Reshaping a minibinder for YqjI

The target is the transcriptional regulator YqjI from Pseudomonadota: MRRMFDQGDLKFVVLALIAEKPRHGYEIIKEIESRVGGAYAPSPGVIYPLLTMLEEMGLVELNASEGAKKMFAITEQGKAELETNKANVDALFARIDAARESFSSGRAPQIVRAVENLRLALRLRMERGPLSEAEVEKVAAALDTAAQVIERA

The starting design is a helical minibinder of 64 residues: DDDYENKYDKLFIEDLKDKVKEVKNDPSAKAEFKSDLSKFAQDFFSNGNPKMARLIRKLLAELQ

In silico complex, binder last:
């Protein structure tokens, strides 16, 4: 999935999710994925450095107790940061809602079946051996054409 | 032996280990987590971190 947010945007999304309630790092990844209806999931290689940065900035704190999983909780400074940037945060969540609605519409059973058929065709072709340069261009052109048709639907 | 390349990888593996304990006895949550572990392992392998990919696949095997 192409990156839906730049890193500055993702900072505010993550901070806002933690403001809702303390969260485990893995749960933040799953919550973002859920909020966009499955269209996007940030990688751990992006999320975990970001969480550490938020902690170092004093915007969140990592809490753990004996037998409890490690949870990130928002600080008063983190709440102030969200309030200072309220308009941007609201716009980001509006984009998240729009992405969820777009992705859900693309989940019609007929479309799911067609996508799986396309994936199978590619898998079967790759089992016959690598594509020549000409064959790569032919496949790419077919996919580009499909994208243009989809955009006009 | 957990030979992490950086502190972020370590935190991630620790979180995954905690999640393993949490989902161990919940078949629906376990199935979803296994799918996530497979995706994470593939991502680390594709980005040149086979040590992390192997650690994650070890956790996946523990959930079988």
């Amino acid at each position: 999935m192409r990156r839906m947010f730049d890193q500055g945007d993702l900072k505010f999304v993550v901070l806002a999710l933690i403001a809702e309630k303390p969260r485990h790092g893995y749960e933040i990844i799953k919550e973002i994925e859920s909020r966009v209806g499955g269209a996007y999931a940030p990688s751990p290689g992006v999320i975990y450095p970001l969480l550490t940065m938020l902690e170092e900035m004093g915007l969140v704190e990592l809490n753990a107790s004996e037998g409890a999983k490690k949870m990130f909780a928002i600080t008063e400074q983190g709440k102030a940061e969200l309030e200072t940037n309220k308009a941007n945060v609201d716009a980001l969540f509006a984009r998240i809602d729009a992405a969820r609605e777009s992705f859900s519409s693309g989940r019609a059973p007929q479309i799911v079946r067609a996508v799986e058929n396309l994936r199978l065709a590619l898998r079967l072709r790759m089992e016959r051996g690598p594509l020549s340069e000409a064959e790569v261009e032919k496949v790419a052109a077919a996919l580009d054409t499909a994208a243009q048709v989809i955009e006009r639907a | 032996d957990d030979d992490y390349e950086n502190k972020y990888d370590k935190l991630f593996i620790e979180d995954l280990k905690d999640k393993v304990k949490e989902v161990k006895n919940d078949p629906s949550a376990k199935a979803e987590f296994k799918s996530d572990l497979s995706k994470f392992a593939q991502d680390f392998f594709s980005n040149g971190n086979p040590k992390m990919a192997r650690l994650i696949r070890k956790l996946l095997a523990e959930l079988q």

The site is mostly helical. The target offers two tyrosines, Tyr26 and Tyr48, with Pro44, Pro49 and Phe72 nearby and charged residues such as Lys30, Glu56, Lys69 and Lys70 around them. The binder meets it with its first two helices. Every structure here is computed, and so is every verdict on whether binding rises, falls or holds. Each design makes two swaps in the working design, the best one so far.

We begin with Glu22Asn and Phe40Ile. Glu22 forms a salt bridge with the target's Lys69, while Phe40 rests on its Tyr26 and Pro44. The predicted change in binding is a large decrease. No reliable pose emerges, so we cannot tell whether the lost charge or the lost ring matters more.

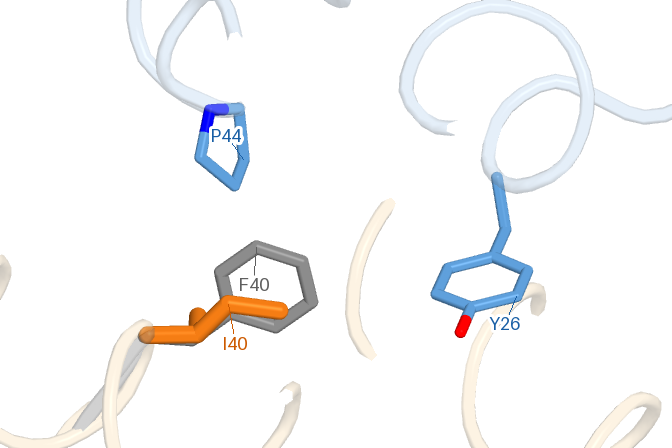
Phe40Ile overlaid on the starting pose, with the old side chain gray, the new one orange, and target Tyr26 and Pro44 blue. In every panel, a dashed line is a polar contact in that particular model; the text follows the consensus of the predictions, so the two can differ.

Next come Tyr8Leu and Asp36Lys. Tyr8 lies against the target's Tyr48, Pro49 and Thr52, and Asp36 hydrogen-bonds to its Tyr26 and pairs with its Lys30. Modeling suggests the binder loses much of its affinity. The pose is uncertain, but a lysine facing the target's Lys30 would plausibly turn attraction into repulsion.

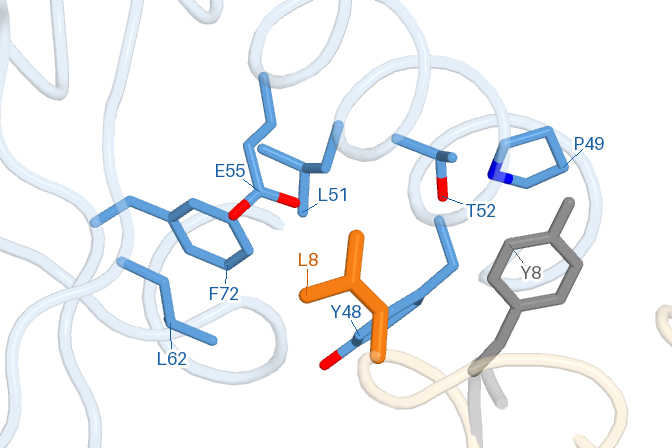
Tyr8Leu near target Tyr48, Pro49 and Thr52.

Tyr8Met replaces the same ring, alongside Asp15Lys. Asp15 touches the target's His24 and hydrogen-bonds to its Tyr48. Swap these in and the binder ends up weaker in the prediction. It shifts, with Met8 reaching the target's Leu51 and Phe72, and Lys15 its Glu27. The new contacts apparently do not repay the lost hydrogen bond and ring packing.

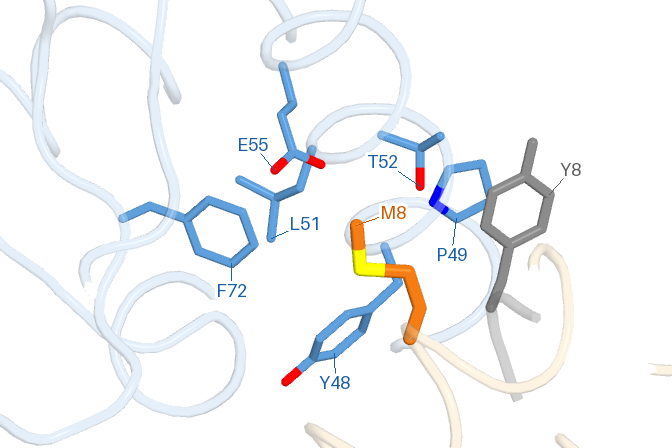
Tyr8Met among target Tyr48, Leu51, Thr52 and Phe72.

Phe33Asn and Phe40Met replace two second-helix rings that touch the target's Tyr26. Computed binding drops sharply. There is no dependable pose to inspect, though that tyrosine may need broad, nonpolar neighbors.

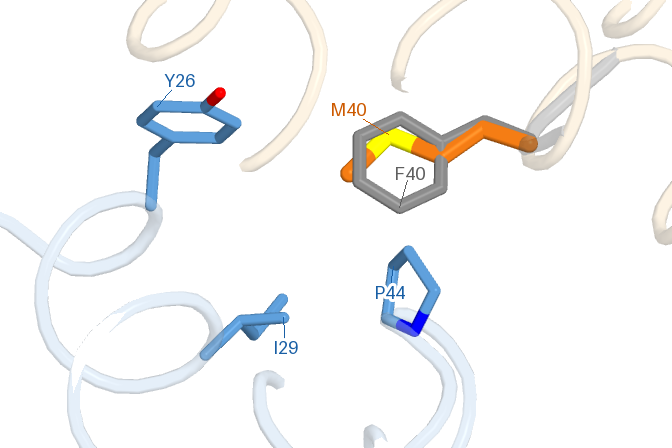
Phe40Met overlaid on the starting pose, near target Tyr26, Ile29 and Pro44.

Now take Tyr4Phe and Lys7Arg. Tyr4 sits in a loop without steady target contact, while Lys7 touches the target's Thr52 and pairs with its Glu56. The model has the binder gaining a great deal of affinity, and this becomes the working design. Arg7 pairs with the target's Glu55, and the binder's Phe44 settles against target Gly45. Arginine's broad charged tip may suit this acidic patch, but Phe4, though still off the interface, could contribute too.

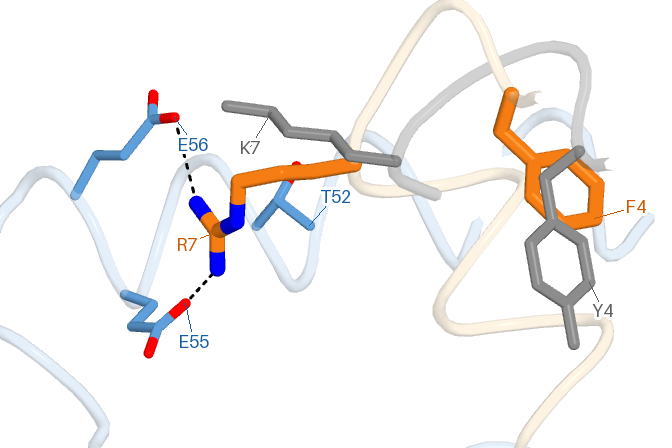
Lys7Arg and Tyr4Phe, with target Thr52, Glu55 and Glu56.

Glu14Met and Lys19Arg alter a salt bridge to the target's Lys70 and a contact with its Tyr26. With these in, the binder is expected to bind about as well as the working design, which stays. Met14 only grazes that lysine and Arg19 keeps the tyrosine contact, suggesting the salt bridge is dispensable.

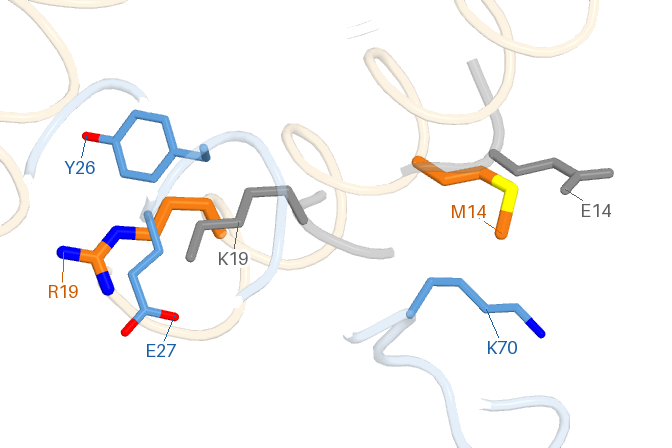
Lys19Arg and Glu14Met, with target Tyr26, Glu27 and Lys70.

Lys19Val revisits that Tyr26 contact, together with Asp43Glu, at a position that brushes the target's Ser43. Predicted binding increases, and both swaps carry forward. Val19 still meets the tyrosine, Glu43 lightly touches the target's Ser43 and Pro44, and the binder's Asp15 gains a hydrogen bond to the backbone of target Gly25. A compact nonpolar group may suit the ring, though neither swap is tested alone.

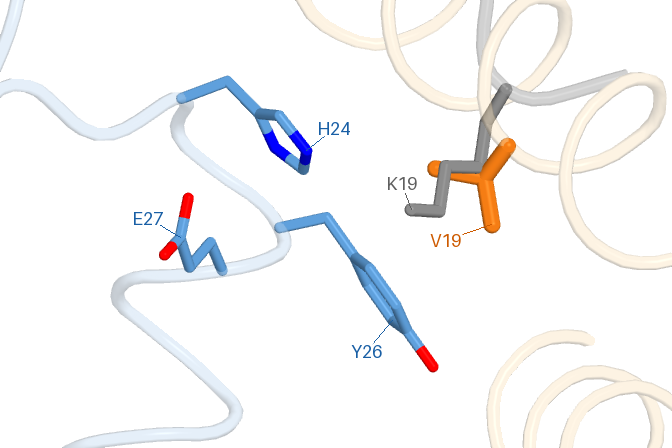
Lys19Val beside target His24, Tyr26 and Glu27.

Leu11Phe and Asp15Ile both change neighbors of the target's Tyr48, and Leu11 also touches its Phe72. Modeling points to a heavy loss of affinity. No convincing pose results. Isoleucine cannot make aspartate's side-chain hydrogen bonds, and phenylalanine may crowd the leucine's space.

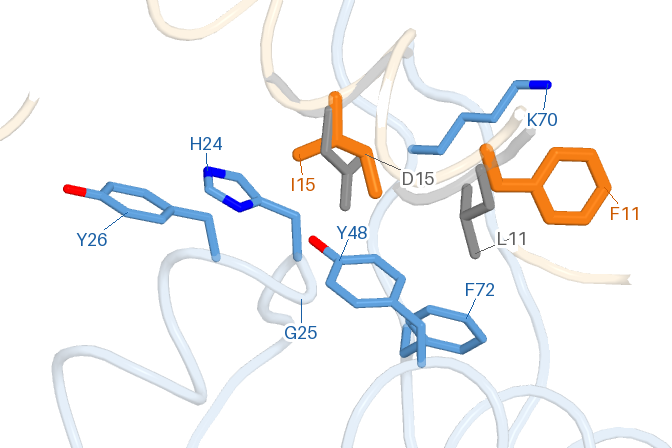
Asp15Ile and Leu11Phe overlaid on the working design's pose, near target Gly25, Tyr48 and Phe72.

Asp15Glu lengthens that hydrogen-bonding acid, while Phe44Met replaces a ring lying on the target's Pro44. The binder comes out far weaker in the model. Glu15 keeps both hydrogen bonds, but Met44 hardly reaches the proline. Lost packing is one possible cause, and a strained fit for the longer acid is another.

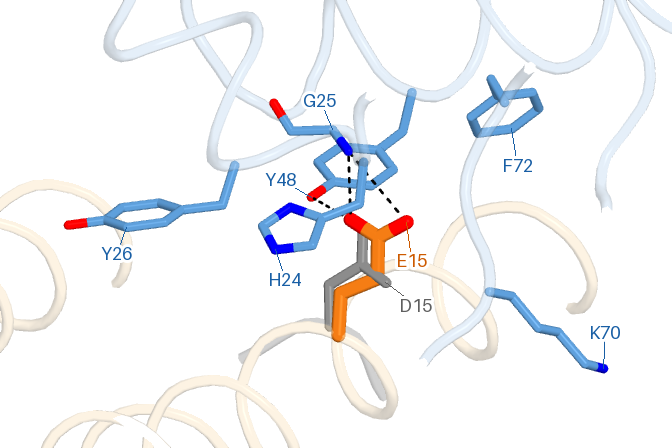
Asp15Glu near target His24, Gly25 and Tyr48.

Leu11Glu and Phe33Val change residues that sit against the target's Tyr48 and Phe72, and its Tyr26, respectively. The computed result is a steep fall in binding. The binder shifts, Glu11 loses the Phe72 contact, and Val33 scarcely meets the tyrosine. A charge probably suits the first spot poorly, and valine looks too short for the second.

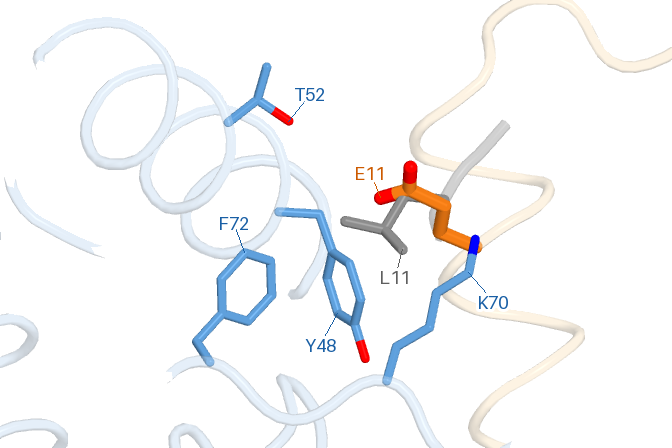
Leu11Glu with target Tyr48 and Phe72.

Glu22Pro and Phe40Glu return to the salt bridge with the target's Lys69 and the ring on its Tyr26 and Pro44. Modeling suggests affinity falls a long way. Pro22 makes no lasting contact, and Glu40 keeps only the proline. Likely costs include a disturbed first helix and a charge placed on a nonpolar surface.

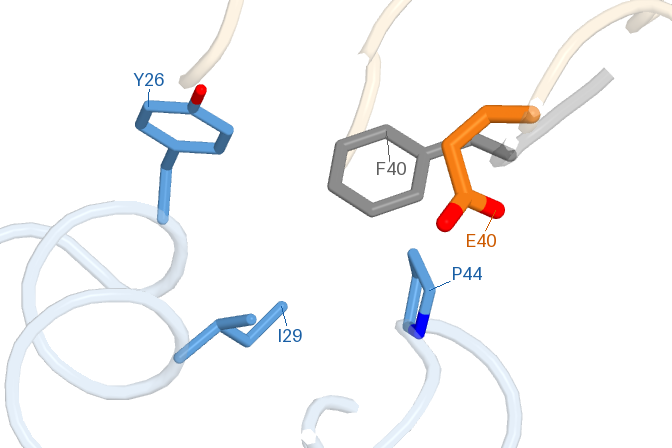
Phe40Glu near target Tyr26, Ile29 and Pro44.

Tyr8Asp and Asp15Tyr exchange a ring and an acid, both touching the target's Tyr48. Make this trade and the predicted binder is much weaker. The model finds no trustworthy pose, perhaps because packing and hydrogen bonding are each needed at their own spot.

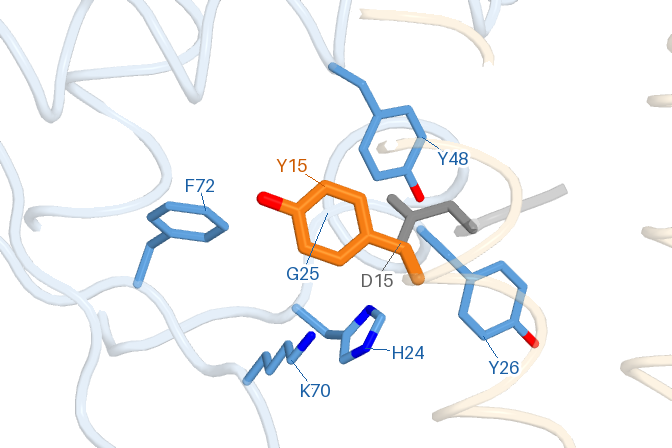
Asp15Tyr near target His24, Gly25 and Tyr48.

Glu14Ala and Asp15Pro replace adjacent acids, one paired with the target's Lys70, the other bonded to its Gly25 and Tyr48. Expected binding decreases greatly. Ala14 loses touch with the target, and Pro15 meets only its His24. Since Glu14 proved replaceable earlier, suspicion falls on proline, which erases the hydrogen bonds and tends to break helices.

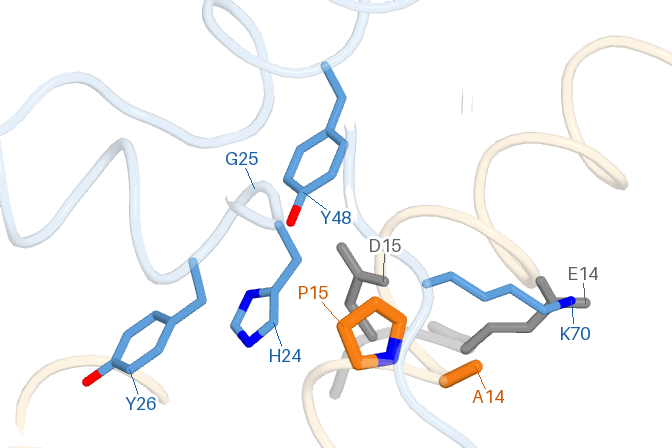
Asp15Pro and Glu14Ala, with target His24, Gly25, Tyr48 and Lys70.

Asp36Met changes the acid linking the target's Tyr26 and Lys30, and Leu60Tyr changes a third-helix residue with no steady target contact. In the model, the binder gives up much of its affinity. The pose shifts, and Met36 touches both partners without a hydrogen bond or salt bridge. Those polar links probably matter, although Tyr60 might also disturb the fold.

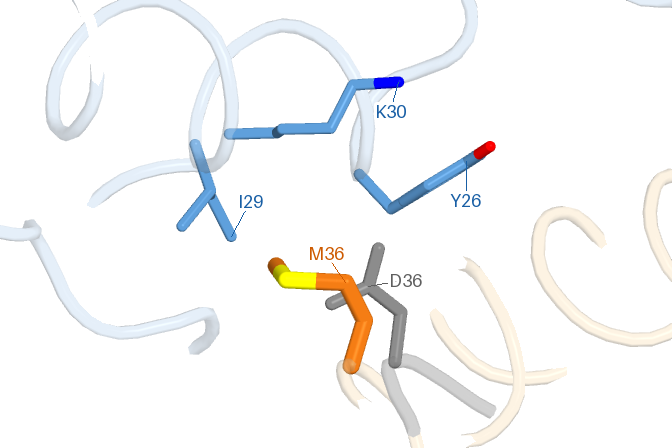
Asp36Met with target Tyr26, Ile29 and Lys30.

Asp15His and Asp18Asn replace the acid bonded to the target's Gly25 and Tyr48 and another resting on its Lys69. Swap them in and the binder is predicted to be weaker. Yet His15 keeps both hydrogen bonds, and the new residues add bonds to the backbone of the target's Lys69 and Lys70. These contacts do not explain the loss, though removing negative charge near two lysines might.

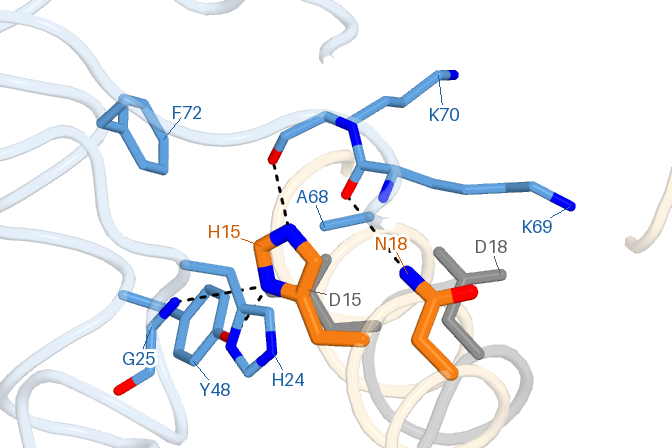
Asp15His and Asp18Asn, with target Gly25, Tyr48, Lys69 and Lys70.

Leu11Tyr and Glu43Arg alter the packing on the target's Tyr48 and Phe72 and the light touch on its Ser43 and Pro44. The forecast for binding is a large decrease. Tyr11 adds a contact with the target's Leu62 and a hydrogen bond to its Glu55, but the binder's Phe44 leaves target Pro44. Extra bulk or the reversed charge may unsettle the fit.

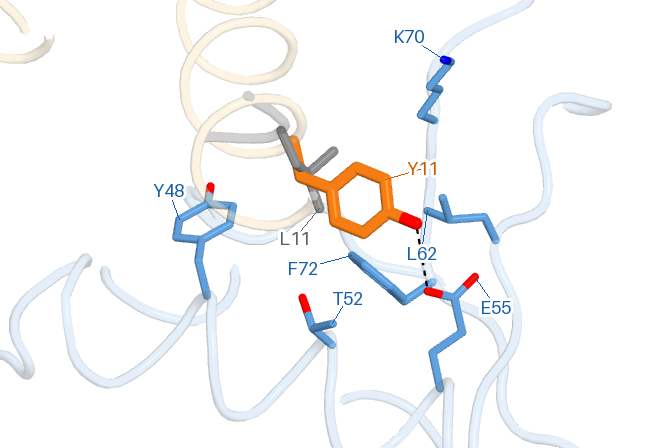
Leu11Tyr among target Tyr48, Glu55, Leu62 and Phe72.

Phe33Met and Phe44His replace rings on the target's Tyr26 and Pro44, respectively. Modeling suggests the binder loses affinity. Met33 just skims the tyrosine and His44 holds no steady contact, so both spots seem to prefer phenylalanine's broad nonpolar face.

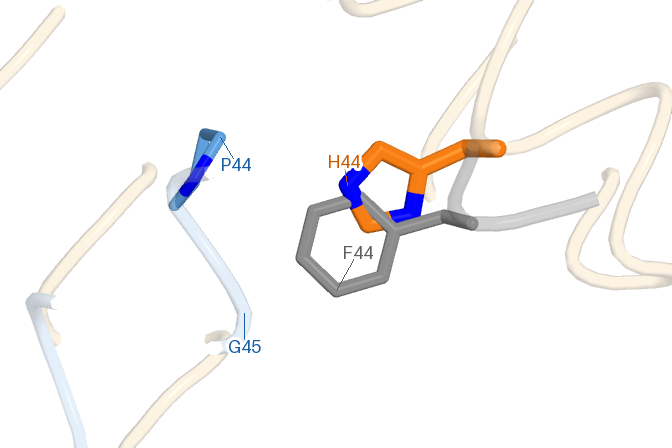
Phe44His near target Pro44 and Gly45.

Tyr8Trp and Phe12Ala change two rings on the target's Tyr48, with Tyr8 also touching its Pro49 and Phe12 its Pro44. With this pair the binder ends up stronger in the prediction, and both swaps stay. Trp8 spans the target's Tyr48, Pro49 and Thr52, while Ala12 keeps only the tyrosine. The binder's Leu16 now reaches target Tyr26, and its Phe40 reaches target Ile29. A larger ring beside a smaller neighbor may let the helices seat better, but the two effects cannot be separated.

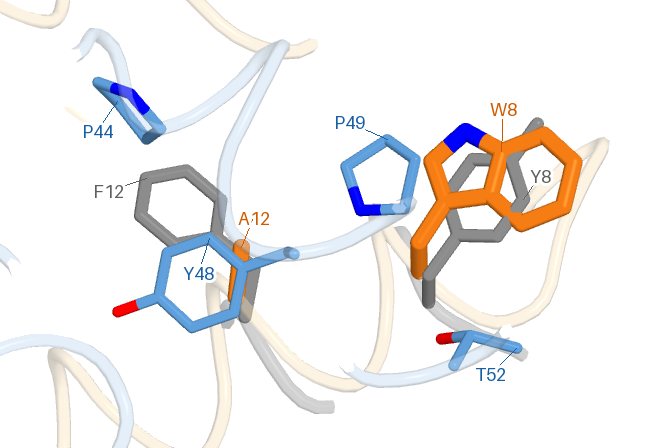
Tyr8Trp and Phe12Ala, with target Pro44, Tyr48, Pro49 and Thr52.

That design is the best overall, carrying Tyr4Phe, Lys7Arg, Tyr8Trp, Phe12Ala, Lys19Val and Asp43Glu. Its modeled interface is confident, with Arg7 now paired to the target's Glu56, and its predicted binding is far better than the start's: DDDFENRWDKLAIEDLKDVVKEVKNDPSAKAEFKSDLSKFAQEFFSNGNPKMARLIRKLLAELQ

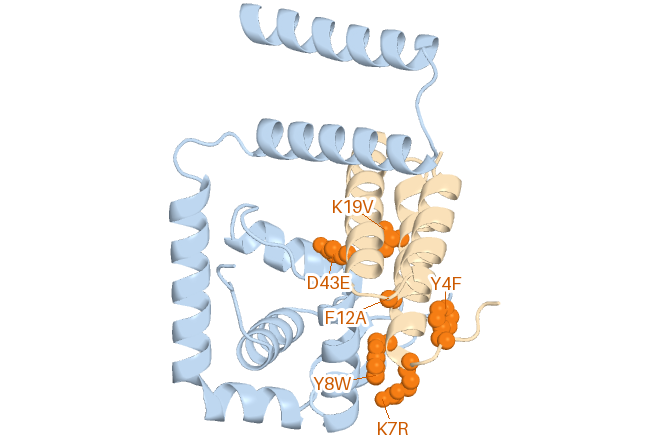
The final complex, with the target pale blue, the binder pale orange and the changed side chains as orange spheres.

What does this target want? The predictions favor nonpolar cover for both of its tyrosines, with the caveat that swaps always came in pairs. Around the target's Tyr48, they favor a large aromatic at binder position 8, leucine at 11 and, alongside tryptophan, a small residue at 12. Around its Tyr26 and Pro44, they favor phenylalanines at binder positions 33, 40 and 44, with valine at 19.

The favored polar anchors on the binder are Asp15, hydrogen-bonded to the target's Tyr48 and Gly25 backbone, Asp36 facing its Tyr26 and Lys30, and Arg7 by its Glu55 and Glu56. Every design replacing either aspartate fares worse. Glu22 also looks worth keeping opposite the target's Lys69, while binder position 14 seems more forgiving. The predictions discourage prolines in the first helix, charges in the nonpolar patches, extra bulk at 11 and giving up the rings at 8, 33, 40 or 44.